Interviewer: The target is the PrcB C-terminal domain-containing protein from unclassified Microbacterium.
Target sequence: MPFGEAYTFEDIGEAGGPAWKVTIDQPRDMSAEILAAAVEKYGDDESYLAPSRPEAGTTFVGYTGTLERLLDTPMAPGYDLELAVVGSDGNTYNAIAFGVGGPEENIVNIAEMYAPATARFSDVQVVPEGVTAGQVLVTMRNTGERIYFGTPPAS
Starting binder: SRANGLTLEEIRKIFKKLIDEIDDEEELSRKFLEEFEKLSESHEPFRRFFFFIRDRLLSRQDAKRGLIFIEDVLQ

Predicted structure:
Amino acid sequence: MPFGEAYTFEDIGEAGGPAWKVTIDQPRDMSAEILAAAVEKYGDDESYLAPSRPEAGTTFVGYTGTLERLLDTPMAPGYDLELAVVGSDGNTYNAIAFGVGGPEENIVNIAEMYAPATARFSDVQVVPEGVTAGQVLVTMRNTGERIYFGTPPAS
Amino acid sequence: SRANGLTLEEIRKIFKKLIDEIDDEEELSRKFLEEFEKLSESHEPFRRFFFFIRDRLLSRQDAKRGLIFIEDVLQ
Repeated sequence: MPFGEAYTFEDIGEAGGPAWKVTIDQPRDMSAEILAAAVEKYGDDESYLAPSRPEAGTTFVGYTGTLERLLDTPMAPGYDLELAVVGSDGNTYNAIAFGVGGPEENIVNIAEMYAPATARFSDVQVVPEGVTAGQVLVTMRNTGERIYFGTPPAS
Repeated sequence: SRANGLTLEEIRKIFKKLIDEIDDEEELSRKFLEEFEKLSESHEPFRRFFFFIRDRLLSRQDAKRGLIFIEDVLQ
């Protein structure tokens, strides 16, 4: 799936069918903007700024996207959708960077949605310095359906 | 700004004490998750986060970031 294009995940069951419409935007190094947002919020308090910097040898790689809930049953999107960054090193990164403020709401913080609700979200991952993100993997937990957004790395 | 009958300041003290006083990262991870679980029992944002972290081995940096998250929710 190209970045910026929507994919519709289906859910199981009689009242299932189309459940989530998802777009994923191009990932980028968000290290500078995350620190800048922390400075805006906390000033120069190092006890707050230090955790908003990636550890030595790492960077914050993040992306944004959109969610549309297509079912009238309430669901928090983080419970249904698993997100991961596929790095240029071939590794998959799906650990949550706690307390790190991306440009949109973190998907794990989005409350229950029901049709026709929409939301923007962000996800931020800690990756080794020099690793770029060419793809985002989205998995629908209930069905195991997996969709790669973006272009596979060159072989 | 309260959870489990505790003020934000009391909660901050509990978690900061764990981060500052437990040298072993594995033990820090276990103790942090035990205390975080108590918060998760009564607050939806913490319940959602606990779902994602409950089976992880948290680093010290993860714990520090987790305390910032707790403060953001409770402010």
Both the structures and the outcomes discussed here come from computer prediction, not from laboratory measurement. The first variant carries the mutation E71F. What does E71 do beforehand?

Designer: E71 is on the binder's helix 4, where it hydrogen-bonds to the target's Y48. With phenylalanine there, the variant ranks worse, so the starting design remains the running best. The model doesn't place F71 with confidence, so no new contact can be read. A likely reason is that phenylalanine's side chain cannot form the hydrogen bond that glutamate makes.

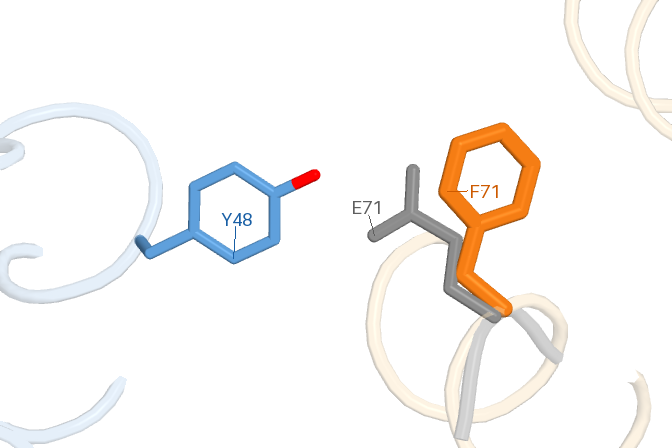
E71F on the binder, with the old side chain in gray, the new one in orange and the target's Y48 in blue. Throughout, dashed lines are the polar contacts of just the one model drawn; a bond that most other predictions lack is treated as absent in the text.

Interviewer: Next is R48F, on helix 3. What is the arginine touching?

Designer: It lies against the target's Y79, N109 and I110, and its side chain hydrogen-bonds to the backbone of V108 and N109. The mutation is predicted to diminish binding, and R48 stays. The pose of F48 is too uncertain to interpret. Phenylalanine could still offer a surface to Y79, but it has no polar group to replace the arginine's hydrogen bonds, which probably matters here.

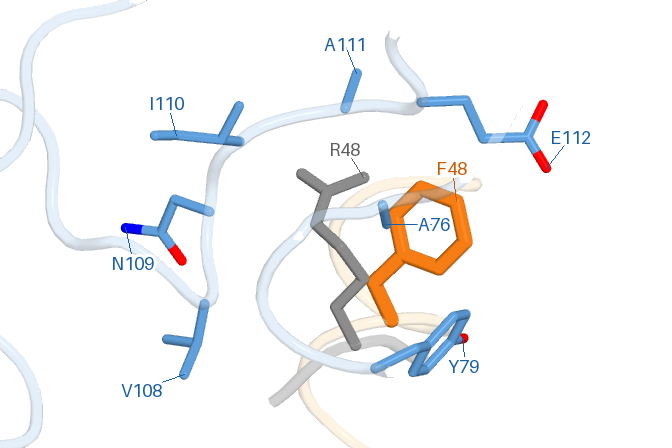
R48F on the binder, near the target's Y79, V108, N109 and I110.

Interviewer: Then R65D, which swaps a positive side chain for a negative one on helix 4.

Designer: R65 reaches the backbone of the target's P51 and R53 with side-chain hydrogen bonds, and it also rests against P51, F60, F98 and V100. The variant comes out behind in the prediction and is set aside. D65 has no dependable modelled position. Aspartate is much shorter as well as oppositely charged, so it probably can't cover the same ground.

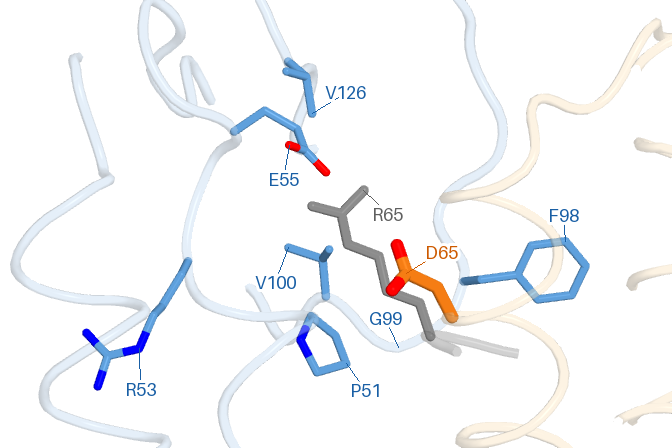
R65D on the binder, near the target's P51, R53, F98 and V100.

Interviewer: What about E44T, back on helix 3?

Designer: E44 has only a marginal contact with the target's Y79. The score hardly moves: the variant ranks level with the running best, which is kept. T44 holds no lasting contact. Elsewhere, F52 now meets Y79 and R65 forms a salt bridge with the target's E55, while R48 loses its hydrogen bond to V108's backbone and its contact with N109. Those gains and losses may roughly cancel.

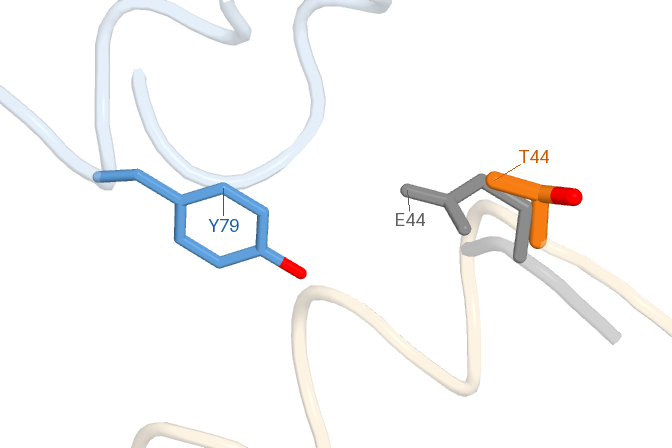
E44T on the binder, near the target's Y79.

Interviewer: G66V puts a side chain where glycine has almost none. Where does G66 sit?

Designer: On helix 4, just grazing the target's F98. The mutation ranks worse, and glycine is retained. V66 isn't confidently placed, so the contacts don't settle the cause. Valine's extra bulk beside F98 is a plausible one.

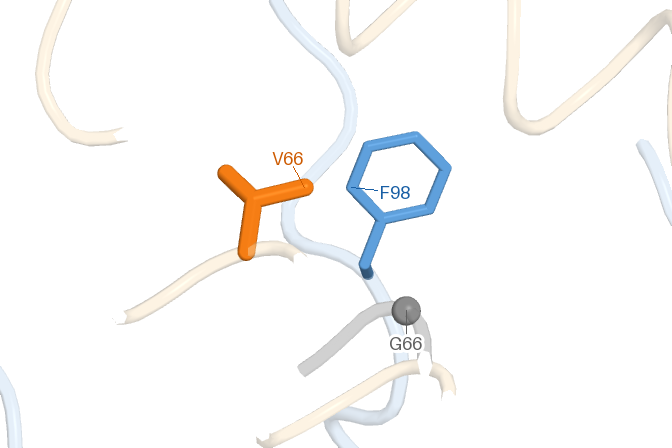
G66V on the binder, laid onto the earlier design's pose, near the target's F98.

Interviewer: F51L keeps the residue greasy but removes its ring. What does F51 contact?

Designer: The target's Y79, from helix 3. The variant is inferior by the score, so F51 stays in the running best. The model gives no trustworthy position for L51. Leucine is still hydrophobic, which suggests that the aromatic ring itself, or its size, is useful against the tyrosine.

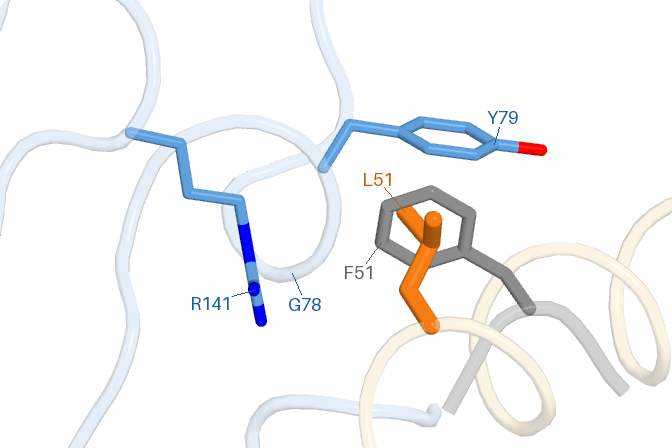
F51L on the binder, near the target's G78, Y79 and R141.

Interviewer: Now three mutations together on helix 3: F49Q, F52Q and I53V. What are the originals doing?

Designer: F49 lies against the target's I96, F98 and V108. F52 covers G78, I96 and V108, and I53 touches F98. The combination is predicted to boost binding by a large margin, and all three mutations are carried forward. Q49 keeps F98 and V108. Q52 stays against V108 while hydrogen-bonding to G78's backbone and to R141, and V53 touches A97 and F98. Farther away, F36 gains contact with F98, although R65 loses its hydrogen bond to R53's backbone. The likely benefit is polar side chains that can hydrogen-bond where phenylalanine could not, but the three changes aren't tested separately, so none can claim the credit.

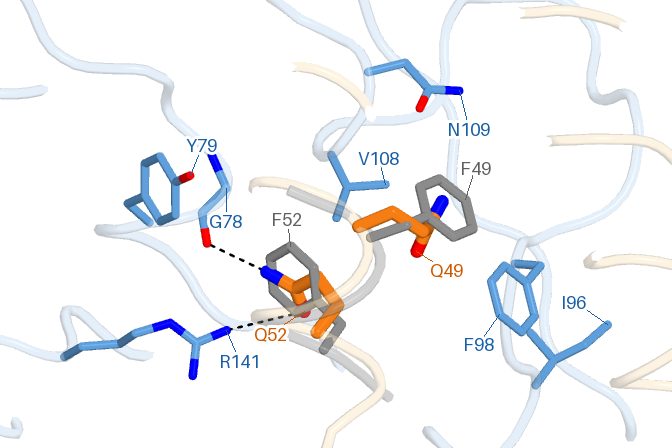
F49Q and F52Q on the binder, near the target's G78, F98, V108 and R141.

Interviewer: Another trio, this time on helix 4: R65Y, G66L and F69Y.

Designer: In the running best, R65 hydrogen-bonds to P51's backbone and rests against I96, G66 grazes F98, and F69 lies against F98. The variant ranks far worse and is dropped. None of the three new residues has a reliable pose. Losing arginine's charge and adding bulk at G66 may both hurt, but the trio doesn't show how much each mutation contributes.

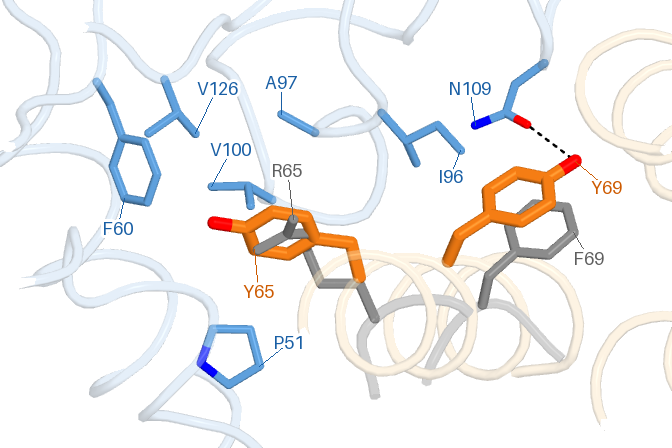
R65Y and F69Y on the binder, near the target's P51, F60, I96 and A97.

Interviewer: R48K keeps the positive charge. What does the arginine hold at this stage?

Designer: Its side chain hydrogen-bonds to the backbone of V108 and N109, its own backbone hydrogen-bonds to Y79, and it sits against Y79 and A111. The prediction puts the variant far behind, so arginine stays. K48 keeps only its contact with Y79. Positive charge alone therefore seems insufficient; arginine's larger polar group probably suits this spot better.

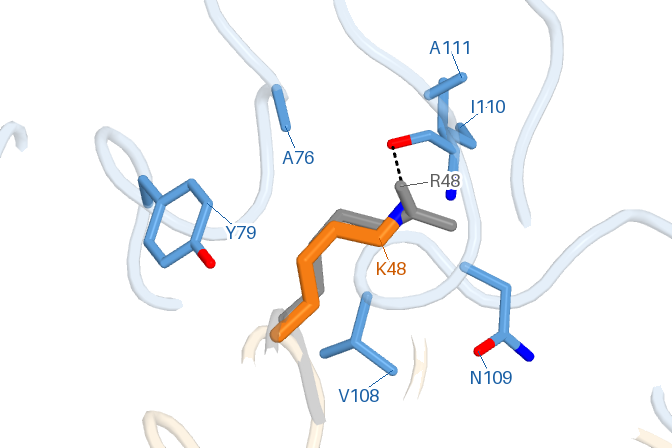
R48K on the binder, near the target's Y79, V108, N109 and A111.

Interviewer: And R56M, in the loop after helix 3?

Designer: R56 makes side-chain hydrogen bonds to the backbone of the target's N94 and A95, and it touches A97. By the score, the variant is much inferior, and it goes no further. M56 does lie against A95 and I96, but the hydrogen bonds are gone. R48 gains I110 and R65 gains F60, evidently without making up the difference. An uncharged, mostly greasy side chain is probably a poor substitute among exposed backbone groups.

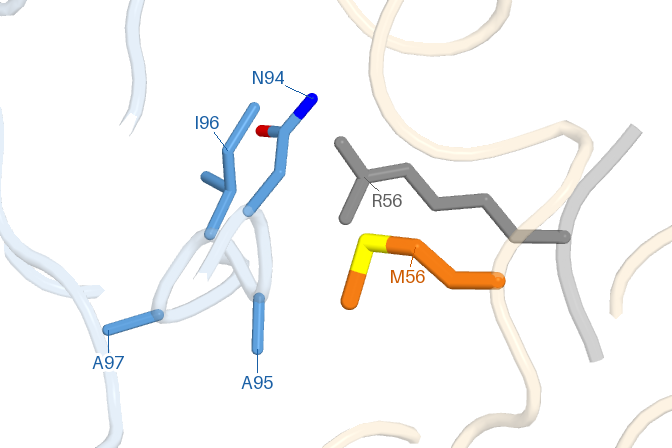
R56M on the binder, near the target's N94, A95, I96 and A97.

Interviewer: P45A is on helix 3. Does P45 touch the target?

Designer: Not steadily. Even so, the variant comes out ahead in the prediction, and A45 joins the running best. Alanine makes no steady contact either. The changes are elsewhere: R48 reaches I110, Q49 hydrogen-bonds to A97's backbone, and R65 regains its hydrogen bond to R53's backbone, while R48 gives up the one to V108's. Alanine generally suits a helix better than proline, which may help, but the contacts don't prove it.

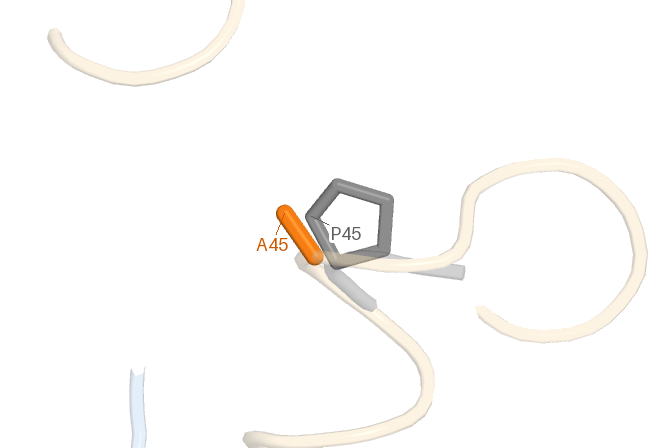
P45A on the binder, with no target residue close enough to be drawn.

Interviewer: L57K is in the loop. Is L57 in contact?

Designer: No, it has no steady partner on the target. With lysine, the design ranks far better, and K57 is carried forward. The new side chain makes no steady contact. Q49 now meets V108 and hydrogen-bonds to N109, while some hydrogen bonds to the target's backbone disappear, including R48's to N109. If this loop position faces water, a charged residue would suit it better than leucine, though the contacts alone don't explain so large a gain.

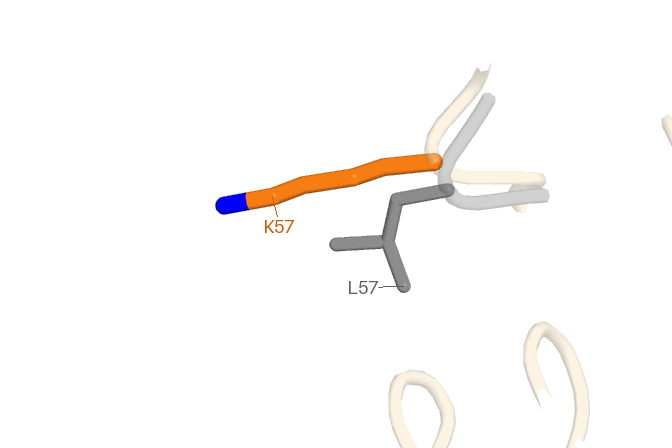
L57K on the binder, with no target residue close enough to be drawn.

Interviewer: The next variant combines R48P, Q49L and G66D. What is at stake?

Designer: R48 rests against A76, Y79, I110 and A111, with a backbone hydrogen bond to Y79. Q49 touches F98 and V108 and hydrogen-bonds to N109, and G66 only brushes F98. Together, the mutations are predicted to diminish binding severely, so they are rejected. All three replacements are poorly resolved in the model. Proline tends to disrupt helices, which may contribute, but the blame can't be divided.

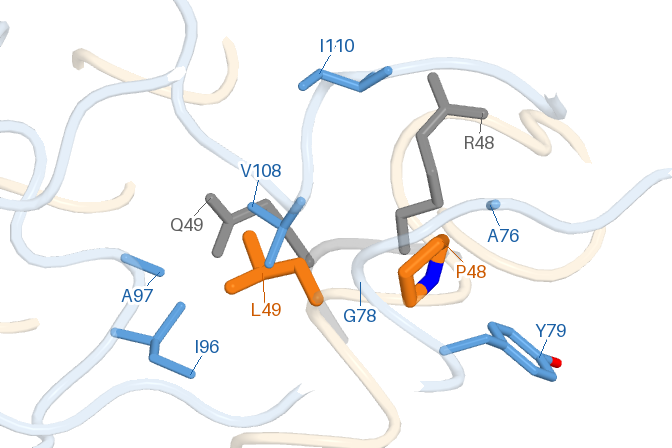
R48P and Q49L on the binder, near the target's A76, Y79, V108 and I110.

Interviewer: G66Q, F69I and E71A all fall on helix 4. What do those residues contribute?

Designer: G66 has its slight contact with F98, F69 lies against the same residue, and E71 hydrogen-bonds to Y48. This variant ranks far worse, and the running best is unchanged. No new contact can be read with confidence. Alanine can't replace glutamate's side-chain hydrogen bond, which is one likely loss among three changes that remain entangled.

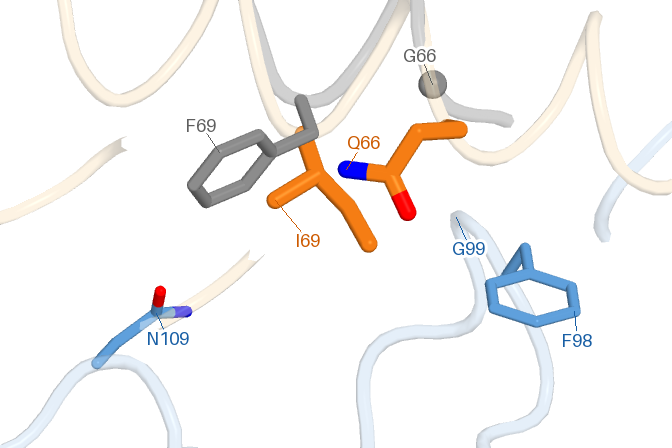
G66Q and F69I on the binder, near the target's F98, G99 and N109.

Interviewer: E44D is a small change, keeping the charge. What does E44 do now?

Designer: It hydrogen-bonds to the target's Y79. The variant is neither superior nor inferior by the score, so E44 is kept. D44 has no steady contact, perhaps because its side chain is shorter. Losing that hydrogen bond appears to cost little.

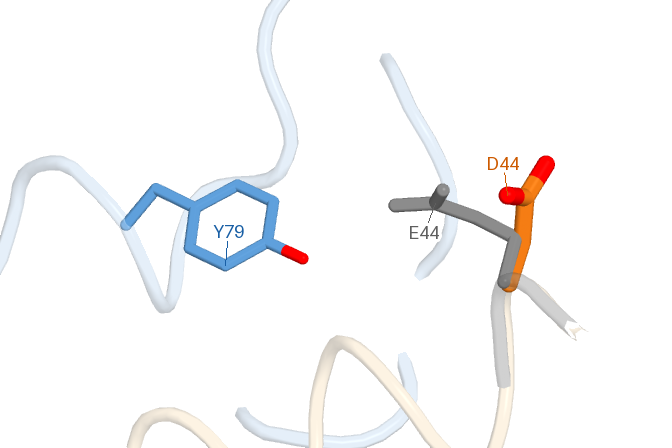
E44D on the binder, near the target's Y79.

Interviewer: And F36D, Q49W and D72W together?

Designer: F36, on helix 2, lies against F98. Q49 contacts F98 and V108 and hydrogen-bonds to N109. D72, on helix 4, has a salt bridge with K41 and a hydrogen bond to Y42. The variant falls far behind in the prediction and is discarded. None of the new side chains has a convincing pose. Putting a charge at F36 and removing one at D72 both look unfavorable, but their effects can't be separated.

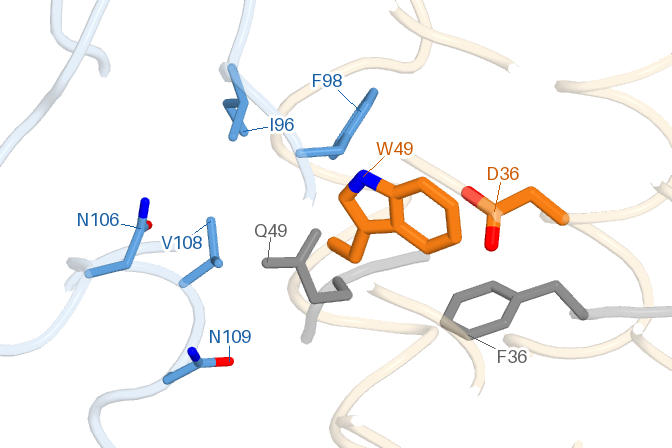
F36D and Q49W on the binder, near the target's I96, F98, V108 and N109.

Interviewer: Which design is the overall best?

Designer: The one carrying F49Q, F52Q, I53V, P45A and L57K. It ranks far better than the start, and its modelled interface is confident.
Final binder: SRANGLTLEEIRKIFKKLIDEIDDEEELSRKFLEEFEKLSESHEAFRRQFFQVRDRKLSRQDAKRGLIFIEDVLQ

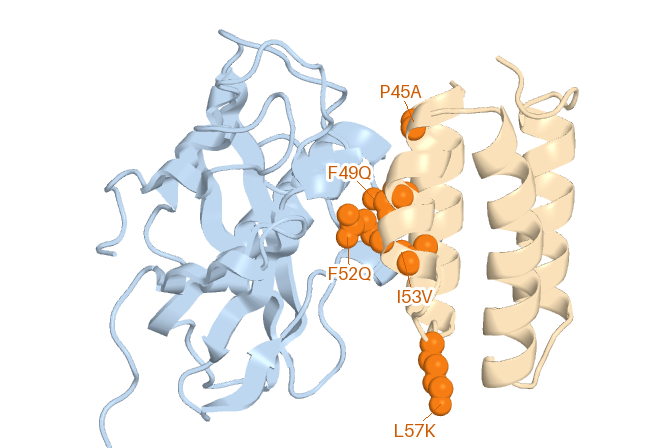
The whole final complex, with the target in pale blue, the binder in pale orange and the side chains that differ from the start as orange spheres.

Interviewer: So what does this target want from a binder?

Designer: The predictions favor a mixed surface. Around the target's F98, hydrophobic residues at F32, F36, V53, L58 and F69 fit, with Q49 adding a polar contact to N109. Q52 suits G78's backbone and V108. Position 51 favors an aromatic residue against Y79, since leucine ranks worse.

Arginine is the clearest need at 48 and 56: lysine and phenylalanine both fail to match R48, and methionine falls well short of R56. R65 also looks important, as aspartate ranks worse there. On helix 4, E71 pairs with Y48, and D72 with K41 and Y42; the case for D72 rests only on a combined variant.

What to avoid is bulk at G66, where valine alone ranks worse and larger residues appear only in losing combinations. Position 44 is forgiving. Positions 45 and 57 show that residues without steady target contact can still matter, with alanine and lysine favored over proline and leucine.